The target is the type IV secretion system protein IcmJ from Piscirickettsia.

Target sequence: MLNLCLQANIGNFIKHERRKRNNNFIKLSKKIADKFEYNCSYCGVNCEKWYEIVNADGNYKNNQHSNLVIACKVCSQCLLIDQYDINYSGEDKLIYLPEISQVELNLMMIAMAKLASVDTENSQFNSKENILSVKTLYSSLSERSELLTKACQVDISHPGFLSFIFKENLKNNELLSSIRIIFSLSRVSGFIS

Starting minibinder: NEEKELFLRASKVFKRYKVFEFQYYVSLADYGSGYIEAYKKYKKIEKAFDKIIKSMEKKYLKK

This is the structural model for those sequences.
Amino acid sequence: MLNLCLQANIGNFIKHERRKRNNNFIKLSKKIADKFEYNCSYCGVNCEKWYEIVNADGNYKNNQHSNLVIACKVCSQCLLIDQYDINYSGEDKLIYLPEISQVELNLMMIAMAKLASVDTENSQFNSKENILSVKTLYSSLSERSELLTKACQVDISHPGFLSFIFKENLKNNELLSSIRIIFSLSRVSGFIS
Amino acid sequence: NEEKELFLRASKVFKRYKVFEFQYYVSLADYGSGYIEAYKKYKKIEKAFDKIIKSMEKKYLKK
């Protein structure tokens, strides 16, 4: 299992998205994913229908096959935070959560999204109770953006600020190791469907 | 199966997070004025944890 560290390397997201549409890369991706038995290299979740291939060293100029590993879309997004800019207006945000690793938070988000999913099969009074409970738990996690504001004395929960956070807090490794990203449940649902 | 393993792993994380949320609300109560409000908020969250954990276990402990 690889360690999941948040990455906001300018240009990686665009390179990642472009190669996903290349037919030769799609074929290579299937070979790589099969080699890993479709298990995410970071969280270990089986992602056979929703995997992506990422560069393990974070360098999208290094496309040696030994540097290409499988990731579920949730863990992949943690490596591609350069997709956010200052104009981002969605619900994804940075939170202060030292007690739970990013991988563990990703597992929570995946489980919440699956439990809140109202399938067309409608099985189904439990679905409403699950949605309410999921909203309550998600809200408790999401409110930890306020703790990040307290720790930094400014509101830096917007994910477009991650690269600035890394620059400003190079001297404070404890803070950097405590920052997580939380994605909206609707985005997580889209990743795992 | 893989979905069972996911929910078992997630359930362990939720149980740990529940403990940390409890400790967080206890620390808020150190200042006195917020203890009752913190406790009420925690009890709401505790009920949500219990329902989610039960849903995960029910889905995969019944065979």
């Amino acid at each position: 299992m690889l360690n999941l560290c948040l990455q906001a390397n300018i240009g990686n997201f665009i390179k990642h998205e472009r190669r996903k549409r290349n037919n030769n890369f799609i074929k290579l991706s299937k070979k790589i994913a099969d080699k890993f038995e479709y298990n995410c290299s970071y969280c270990g979740v089986n992602c056979e229908k929703w995997y992506e291939i990422v560069n393990a060293d974070g360098n999208y100029k290094n496309n040696q096959h030994s540097n290409l590993v499988i990731a579920c879309k949730v863990c992949s997004q943690c490596l591609l935070i350069d997709q956010y800019d200052i104009n981002y207006s969605g619900e994804d945000k940075l939170i202060y959560l030292p007690e739970i690793s990013q991988v563990e938070l990703n597992l929570m988000m995946i489980a919440m999204a699956k439990l809140a999913s109202v399938d067309t099969e409608n099985s189904q009074f439990n679905s409403k109770e699950n949605i309410l409970s999921v909203k309550t738990l998600y809200s408790s996690l999401s409110e930890r953006s306020e703790l990040l504001t307290k720790a930094c004395q400014v509101d830096i929960s917007h994910p477009g600020f991650l690269s600035f956070i890394f620059k400003e807090n190079l001297k404070n490794n404890e803070l950097l190791s405590s920052i997580r990203i939380i994605f909206s449940l609707s985005r997580v649902s889209g990743f795992i469907s | 199966n893989e979905e069972k393993e996911l929910f078992l792993r997630a359930s362990k994380v939720f149980k740990r997070y529940k403990v940390f949320e409890f400790q967080y609300y206890v620390s808020l109560a150190d200042y006195g004025s917020g203890y009752i409000e913190a406790y009420k908020k925690y009890k709401k969250i505790e009920k949500a944890f219990d329902k989610i954990i039960k849903s995960m276990e029910k889905k995969y402990l019944k065979k």

All structures and binding outcomes here come from computation, and none has been measured.

The first round changes binder Ala10 to Gly and Tyr17 to Arg, both in helix 1, and the pair is predicted to be damaging. Tyr17 lies against the target's Ile100, Met108 and Leu141 and hydrogen bonds to Ser140. Arginine keeps only Met108 and Leu141, and it brings a positive charge close to the target's Arg144. Glycine gives up alanine's light contact with target Leu107 and Ala111, and generally makes a helix less stable. Either replacement could be responsible, and neither is kept.

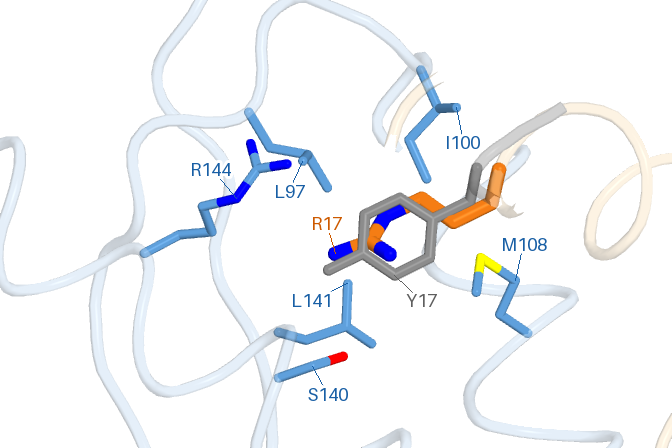
Binder Tyr17 to Arg, with the old side chain in gray, the new one in orange, and target residues including Met108, Leu141 and Arg144 in blue. Each close-up shows one of several predicted models, with close polar atoms joined by dashes; some don't hold up in repeat predictions, and the text doesn't count them.

Round two pairs Arg16 to Lys in helix 1 with Ile45 to Thr in helix 2, which is predicted to be tolerated. Lysine preserves the salt bridge to target Glu104 and rests against Ile100, though arginine's hydrogen bond to the Glu99 backbone disappears. Threonine loses isoleucine's packing against target Ser140 and only grazes Thr136 and Leu137. Neither lost interaction appears essential, but with no gain, the starting design stays.

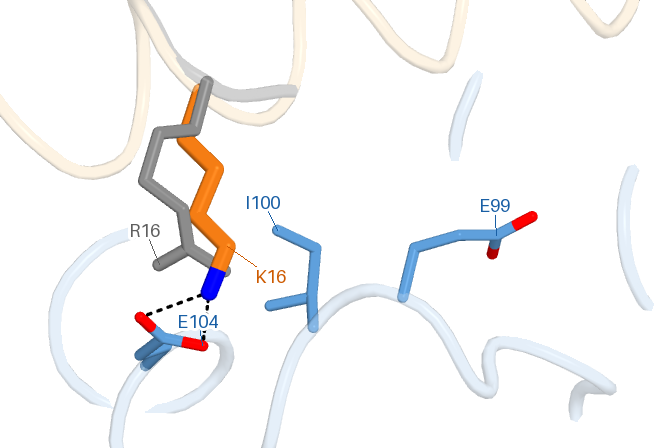
Binder Arg16 to Lys beside target Glu99, Ile100 and Glu104.

In round three, Tyr17 to Asp and Phe49 to Glu are together predicted to be severely damaging. The variant cannot be placed on the target with confidence, so there are no new contacts to interpret. The original rings, one on each binder helix, cover hydrophobic target residues: Ile100, Met108 and Leu141 for Tyr17, and Leu137 for Phe49. A likely explanation is that carboxylates pay heavily to shed their water against such a surface, although the two effects cannot be separated.

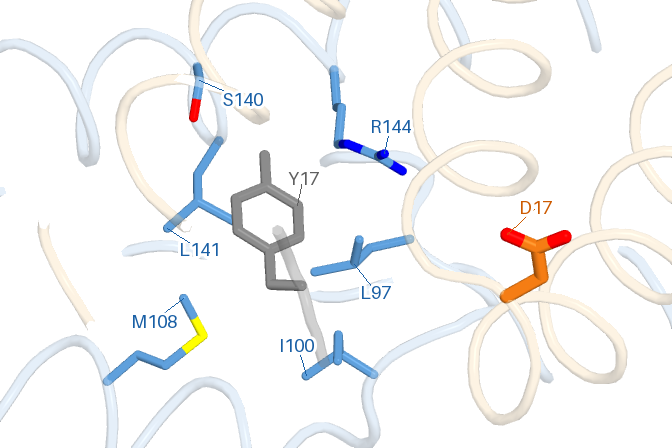
Binder Tyr17 to Asp, overlaid on the earlier design's pose, near target Ile100, Met108, Ser140 and Leu141.

Phe20 to Trp and Met56 to Phe follow in round four, and the prediction is that they are damaging. In helix 1, tryptophan stays against target Glu99 but exchanges Ile100 for Arg144. Near the end of helix 2, the new phenylalanine meets target Ala111 where methionine met Leu115, and binder Phe7 also loses its contact with target Lys114. The extra bulk seems to rearrange the packing without improving it, and the pair is dropped.

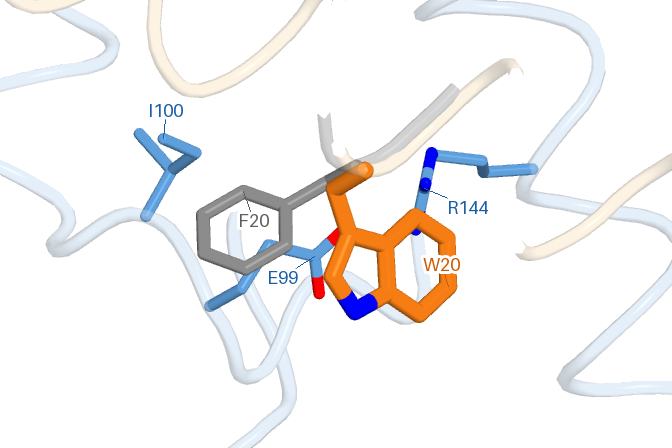
Binder Phe20 to Trp with target Glu99, Ile100 and Arg144.

Round five tries Ala10 to Asn with Tyr17 to Pro, a combination predicted to be highly damaging. No reliable bound arrangement emerges, so the explanation rests on general chemistry. Proline lacks the backbone NH that a helix needs, and it could distort helix 1 while removing tyrosine's packing. Asparagine would also put a polar amide near the target's nonpolar Leu107 and Ala111. The starting sequence remains the best design so far.

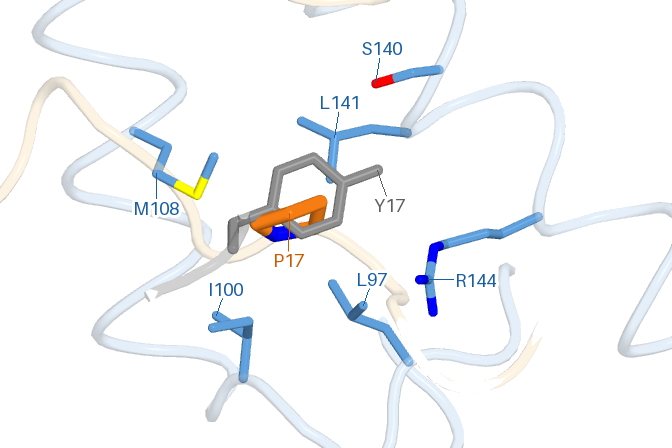
Binder Tyr17 to Pro, superimposed on the earlier design's pose, with target Ile100, Met108, Ser140 and Leu141.

For round six, the replacements are Arg16 to Asp and Ser55 to Asn, and they are predicted to be damaging. Aspartate makes no lasting contact, forfeiting the salt bridge to target Glu104 and the hydrogen bond to the Glu99 backbone. On helix 2, asparagine retains serine's hydrogen bond to target Asn130 and adds contact with Phe125. The visible losses are at binder position 16, but both new residues are also fairly poor helix formers, so the cause is uncertain. Neither is retained.

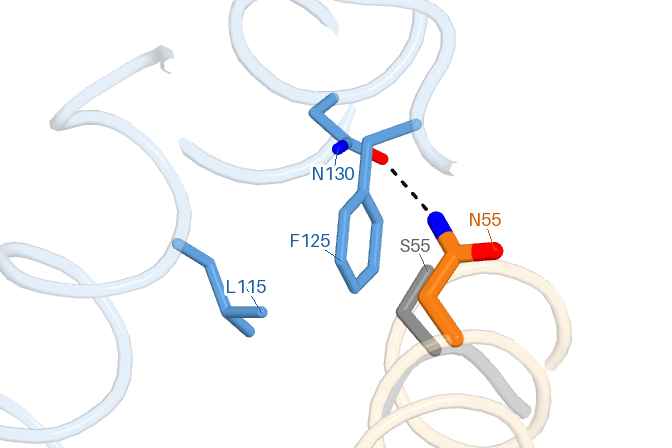
Binder Ser55 to Asn near target Leu115, Phe125 and Asn130.

Round seven makes a single replacement in helix 2, Lys51 to Arg, which is predicted to be advantageous. Lysine only brushes target Ser133. Arginine lies along the target's Glu129 and Ser133, forms a salt bridge with Glu129, and hydrogen bonds to Asn130 and the backbone of Asn126. Its broad guanidinium group can donate hydrogen bonds in several directions, which probably suits this polar patch. Although binder Ile45 loses its packing against target Ser140, this becomes the best design so far.

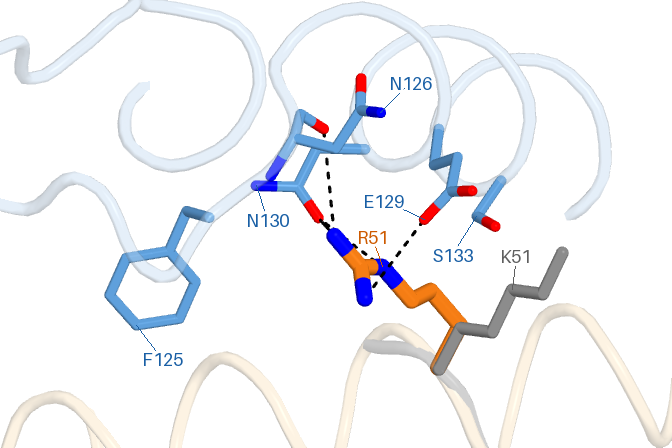
Binder Lys51 to Arg among target Phe125, Asn126, Glu129, Asn130 and Ser133.

With Arg51 in place, round eight changes Leu6 to Phe and Val13 to Ile in helix 1, and the result is predicted to be advantageous. Leu6 reaches target Ile110 and Lys114, whereas phenylalanine keeps both and extends to Val45, Leu107 and Ala111. Isoleucine holds valine's contacts with target Glu104 and Met108 while trading Ile100 for Leu107.

There are losses elsewhere: binder Arg9 leaves target Leu107, binder Arg16 loses its hydrogen bond to the Glu99 backbone, and binder Lys41 loses its salt bridge to target Glu143. Fuller coverage of the hydrophobic surface plausibly outweighs these. The credit belongs to the pair, and both replacements are carried forward.

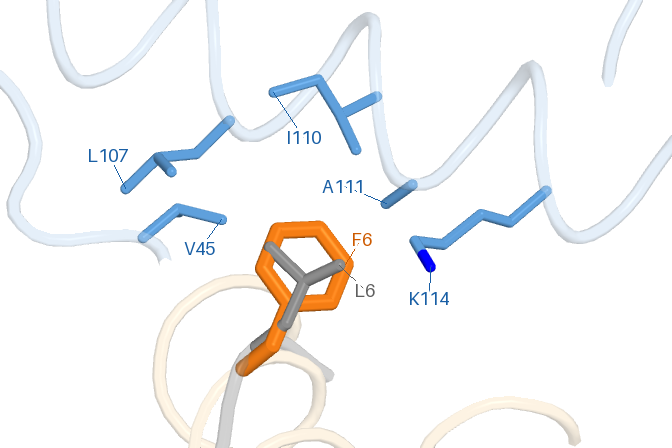
Binder Leu6 to Phe with target Val45, Leu107, Ile110, Ala111 and Lys114.

Arg16 to Glu and Tyr17 to Gln, in round nine, are predicted to be tolerated. Glutamate replaces the salt bridge to target Glu104 with a close approach of like charges. In the best design so far, Tyr17 touches target Ile100, Met108, Leu141 and Arg144, and now hydrogen bonds to Arg144. Glutamine retains only Met108 and Leu141. The contacts do not explain why this costs so little. The result does suggest that neither a positive charge at binder position 16 nor a ring at 17 is required, and it cautions against blaming round six on charge alone. The pair is not adopted.

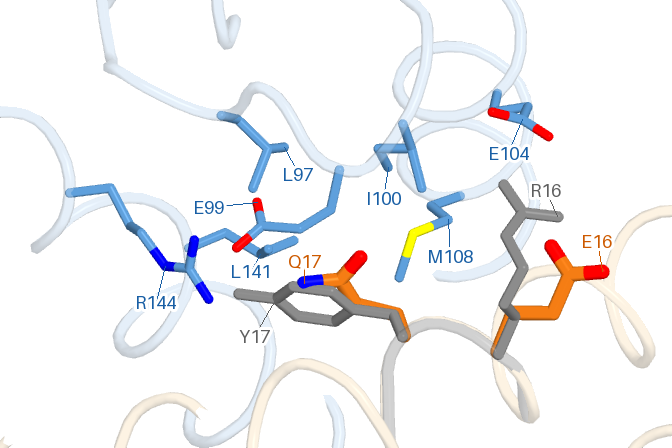
Binder Tyr17 to Gln and Arg16 to Glu near target Glu104, Met108, Leu141 and Arg144.

Round ten combines Phe14 to Leu with Tyr17 to Phe and is predicted to be damaging. From the middle of helix 1, Phe14 spans target Met108, Ala111, Met112 and Leu137, while leucine reaches only Met108. Phenylalanine at 17 keeps the hydrophobic contacts with target Ile100, Met108 and Leu141 but loses those with Arg144, including the hydrogen bond. Gains elsewhere, such as a hydrogen bond from binder Glu21 to target Ser140, do not compensate. Since round nine also loses the Arg144 interactions without evident harm, the smaller side chain at 14 is the likelier cause, though it is not tested alone.

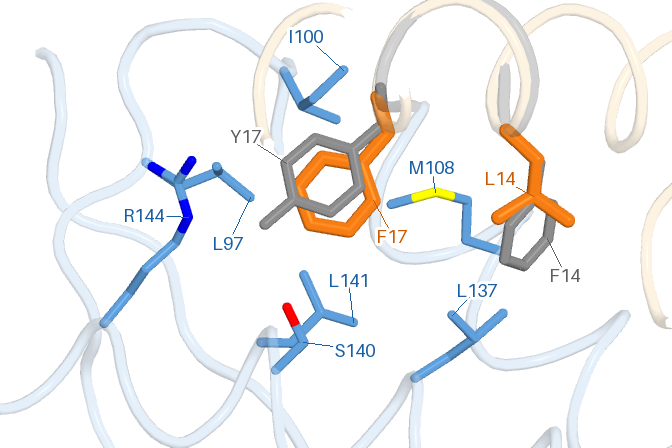
Binder Tyr17 to Phe and Phe14 to Leu with target Ile100, Met108, Leu137 and Leu141.

In round eleven, Phe20 to Leu is predicted to be tolerated, with no real change. Leucine maintains contact with target Glu99 and adds Ile100. Nearby, binder Tyr17 gives up target Ile100 and Arg144 and hydrogen bonds to Ser140 and the Leu141 backbone, while binder Arg16 regains its bond to the Glu99 backbone. These exchanges appear to balance, so position 20 need not be aromatic. Phe20 stays.

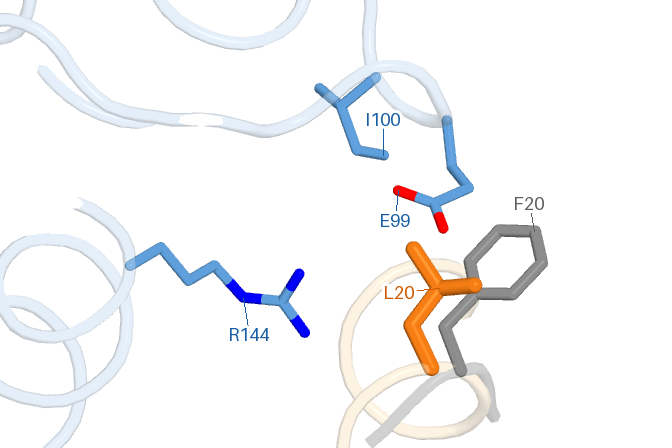
Binder Phe20 to Leu beside target Glu99, Ile100 and Arg144.

Round twelve changes Glu21 to Gln in helix 1, and the predicted effect is neutral. The salt bridge to target Arg144 becomes a hydrogen bond to the same residue. Glutamine has about the same reach and can still accept a hydrogen bond, so a polar partner seems sufficient here, even without the charge. The best design so far keeps Glu21.

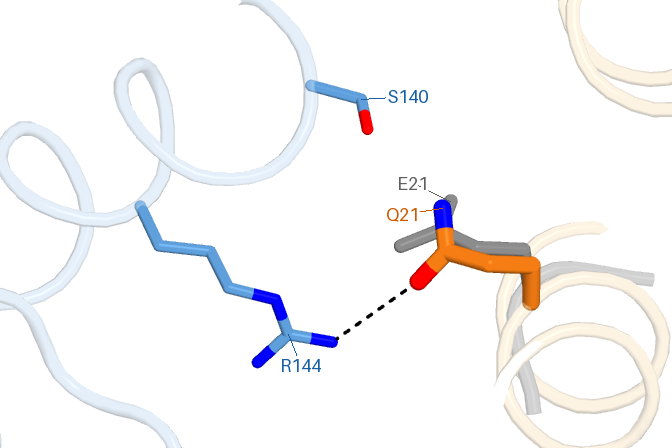
Binder Glu21 to Gln with target Ser140 and Arg144.

Round thirteen introduces Lys44 to Gln and Ala48 to Trp in helix 2, which are predicted to be severely damaging. Glutamine loses lysine's contact with target Thr136 and finds no stable substitute. Ala48 fits against target Ser133, Thr136 and Leu137, while tryptophan keeps the first two but touches Leu132 in place of Leu137. Alanine's contacts imply a close approach between the helices, which a large indole may disturb. The loss at position 44 could also contribute, and both replacements are discarded.

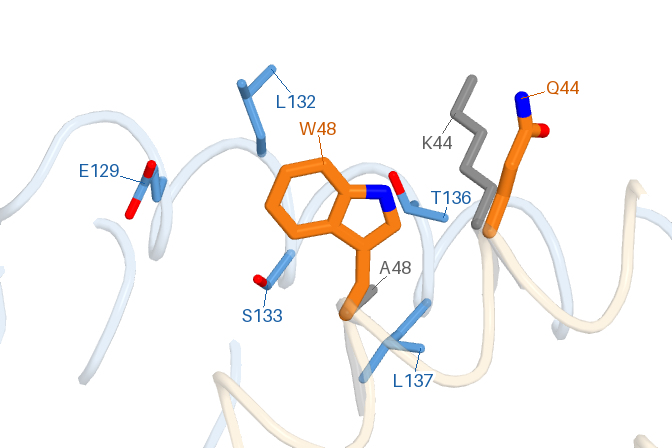
Binder Ala48 to Trp and Lys44 to Gln near target Leu132, Ser133, Thr136 and Leu137.

Phe7 to Trp and Tyr17 to Met come in round fourteen, and together they are predicted to be advantageous. Early in helix 1, tryptophan retains target Lys114 and Leu115 and adds Ala111, which Phe7 no longer contacts in the best design so far. Methionine gives up target Arg144 but keeps Ile100, Met108 and Leu141 and reaches Leu97. Its flexible, nonpolar chain may follow this hydrophobic surface better than a rigid ring does. Meanwhile, binder Glu21 gains a hydrogen bond to target Ser140, and binder Met56 loses contact with target Leu115. Either replacement could account for the gain, and both are kept.

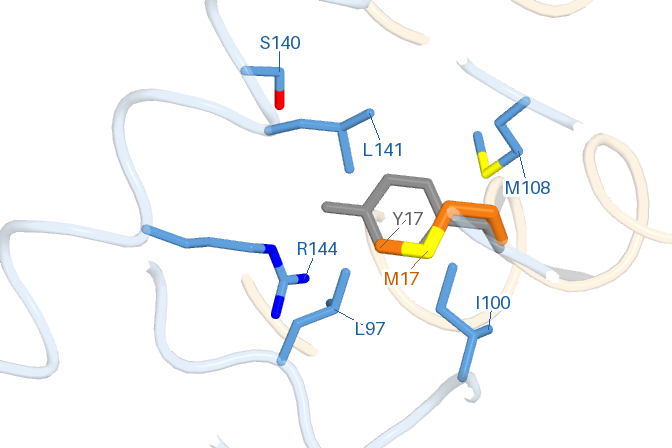
Binder Tyr17 to Met among target Leu97, Ile100, Met108 and Leu141.

In round fifteen, Ser55 to Val is predicted to be tolerated. Valine cannot make serine's hydrogen bond to target Asn130 and only skims that residue and Leu115. Binder Arg51 also loses its packing against target Ser133. The serine hydrogen bond apparently contributes little, but valine offers no improvement, so Ser55 remains.

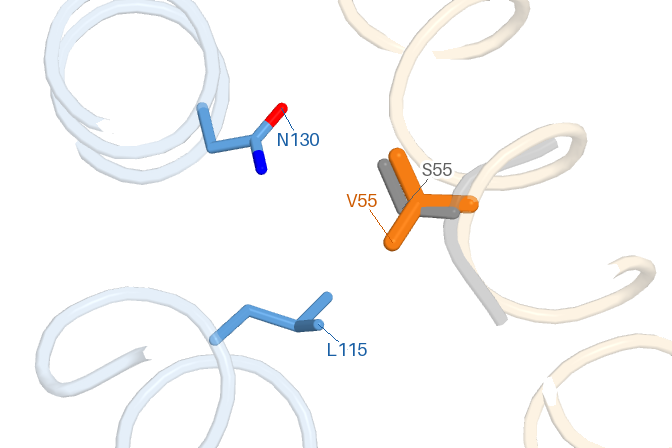
Binder Ser55 to Val beside target Leu115 and Asn130.

The best design overall carries Leu6 to Phe, Phe7 to Trp, Val13 to Ile, Tyr17 to Met and Lys51 to Arg. Together these are predicted to be strongly advantageous over the start, and the interface is modelled with confidence.

Final minibinder: NEEKEFWLRASKIFKRMKVFEFQYYVSLADYGSGYIEAYKKYKKIEKAFDRIIKSMEKKYLKK

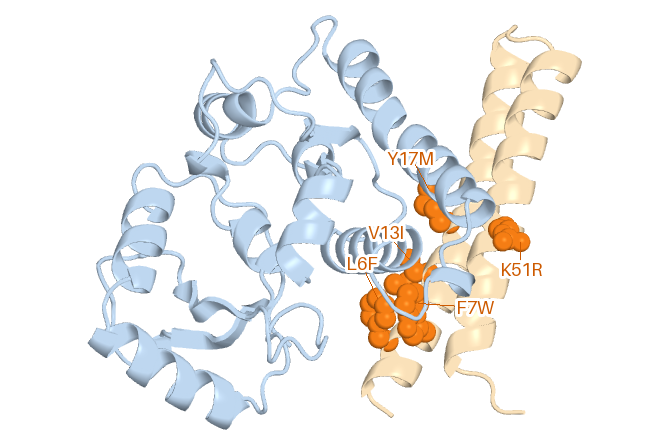
The whole final complex, with the target in pale blue, the binder in pale orange, and side chains that differ from the start as orange spheres.

For this target, the predictions favor a broad hydrophobic face on binder helix 1. That means aromatics at 6 and 7 against the target surface around Ala111 and Lys114, isoleucine at 13 against Leu107 and Met108, phenylalanine at 14 spanning Met108 to Leu137, and methionine at 17 reaching Leu97, Ile100 and Leu141. On helix 2, they favor a small residue at 48, a hydrophobic one at 49 against target Leu137, and arginine at 51 facing target Glu129 and Asn130. Binder Ile52 also covers Leu137 but is never varied. Only the benefit of Arg51 is isolated, and the other preferences are inferred from paired replacements.

The predictions leave more freedom at binder positions 16, 20, 21, 45 and 55, where at least one alternative is tolerated, sometimes despite a lost salt bridge or hydrogen bond. They favor avoiding combinations that put charge at 17 or 49, place glycine or proline within helix 1, shrink Phe14, or add bulk at 48 or at 20 and 56 together.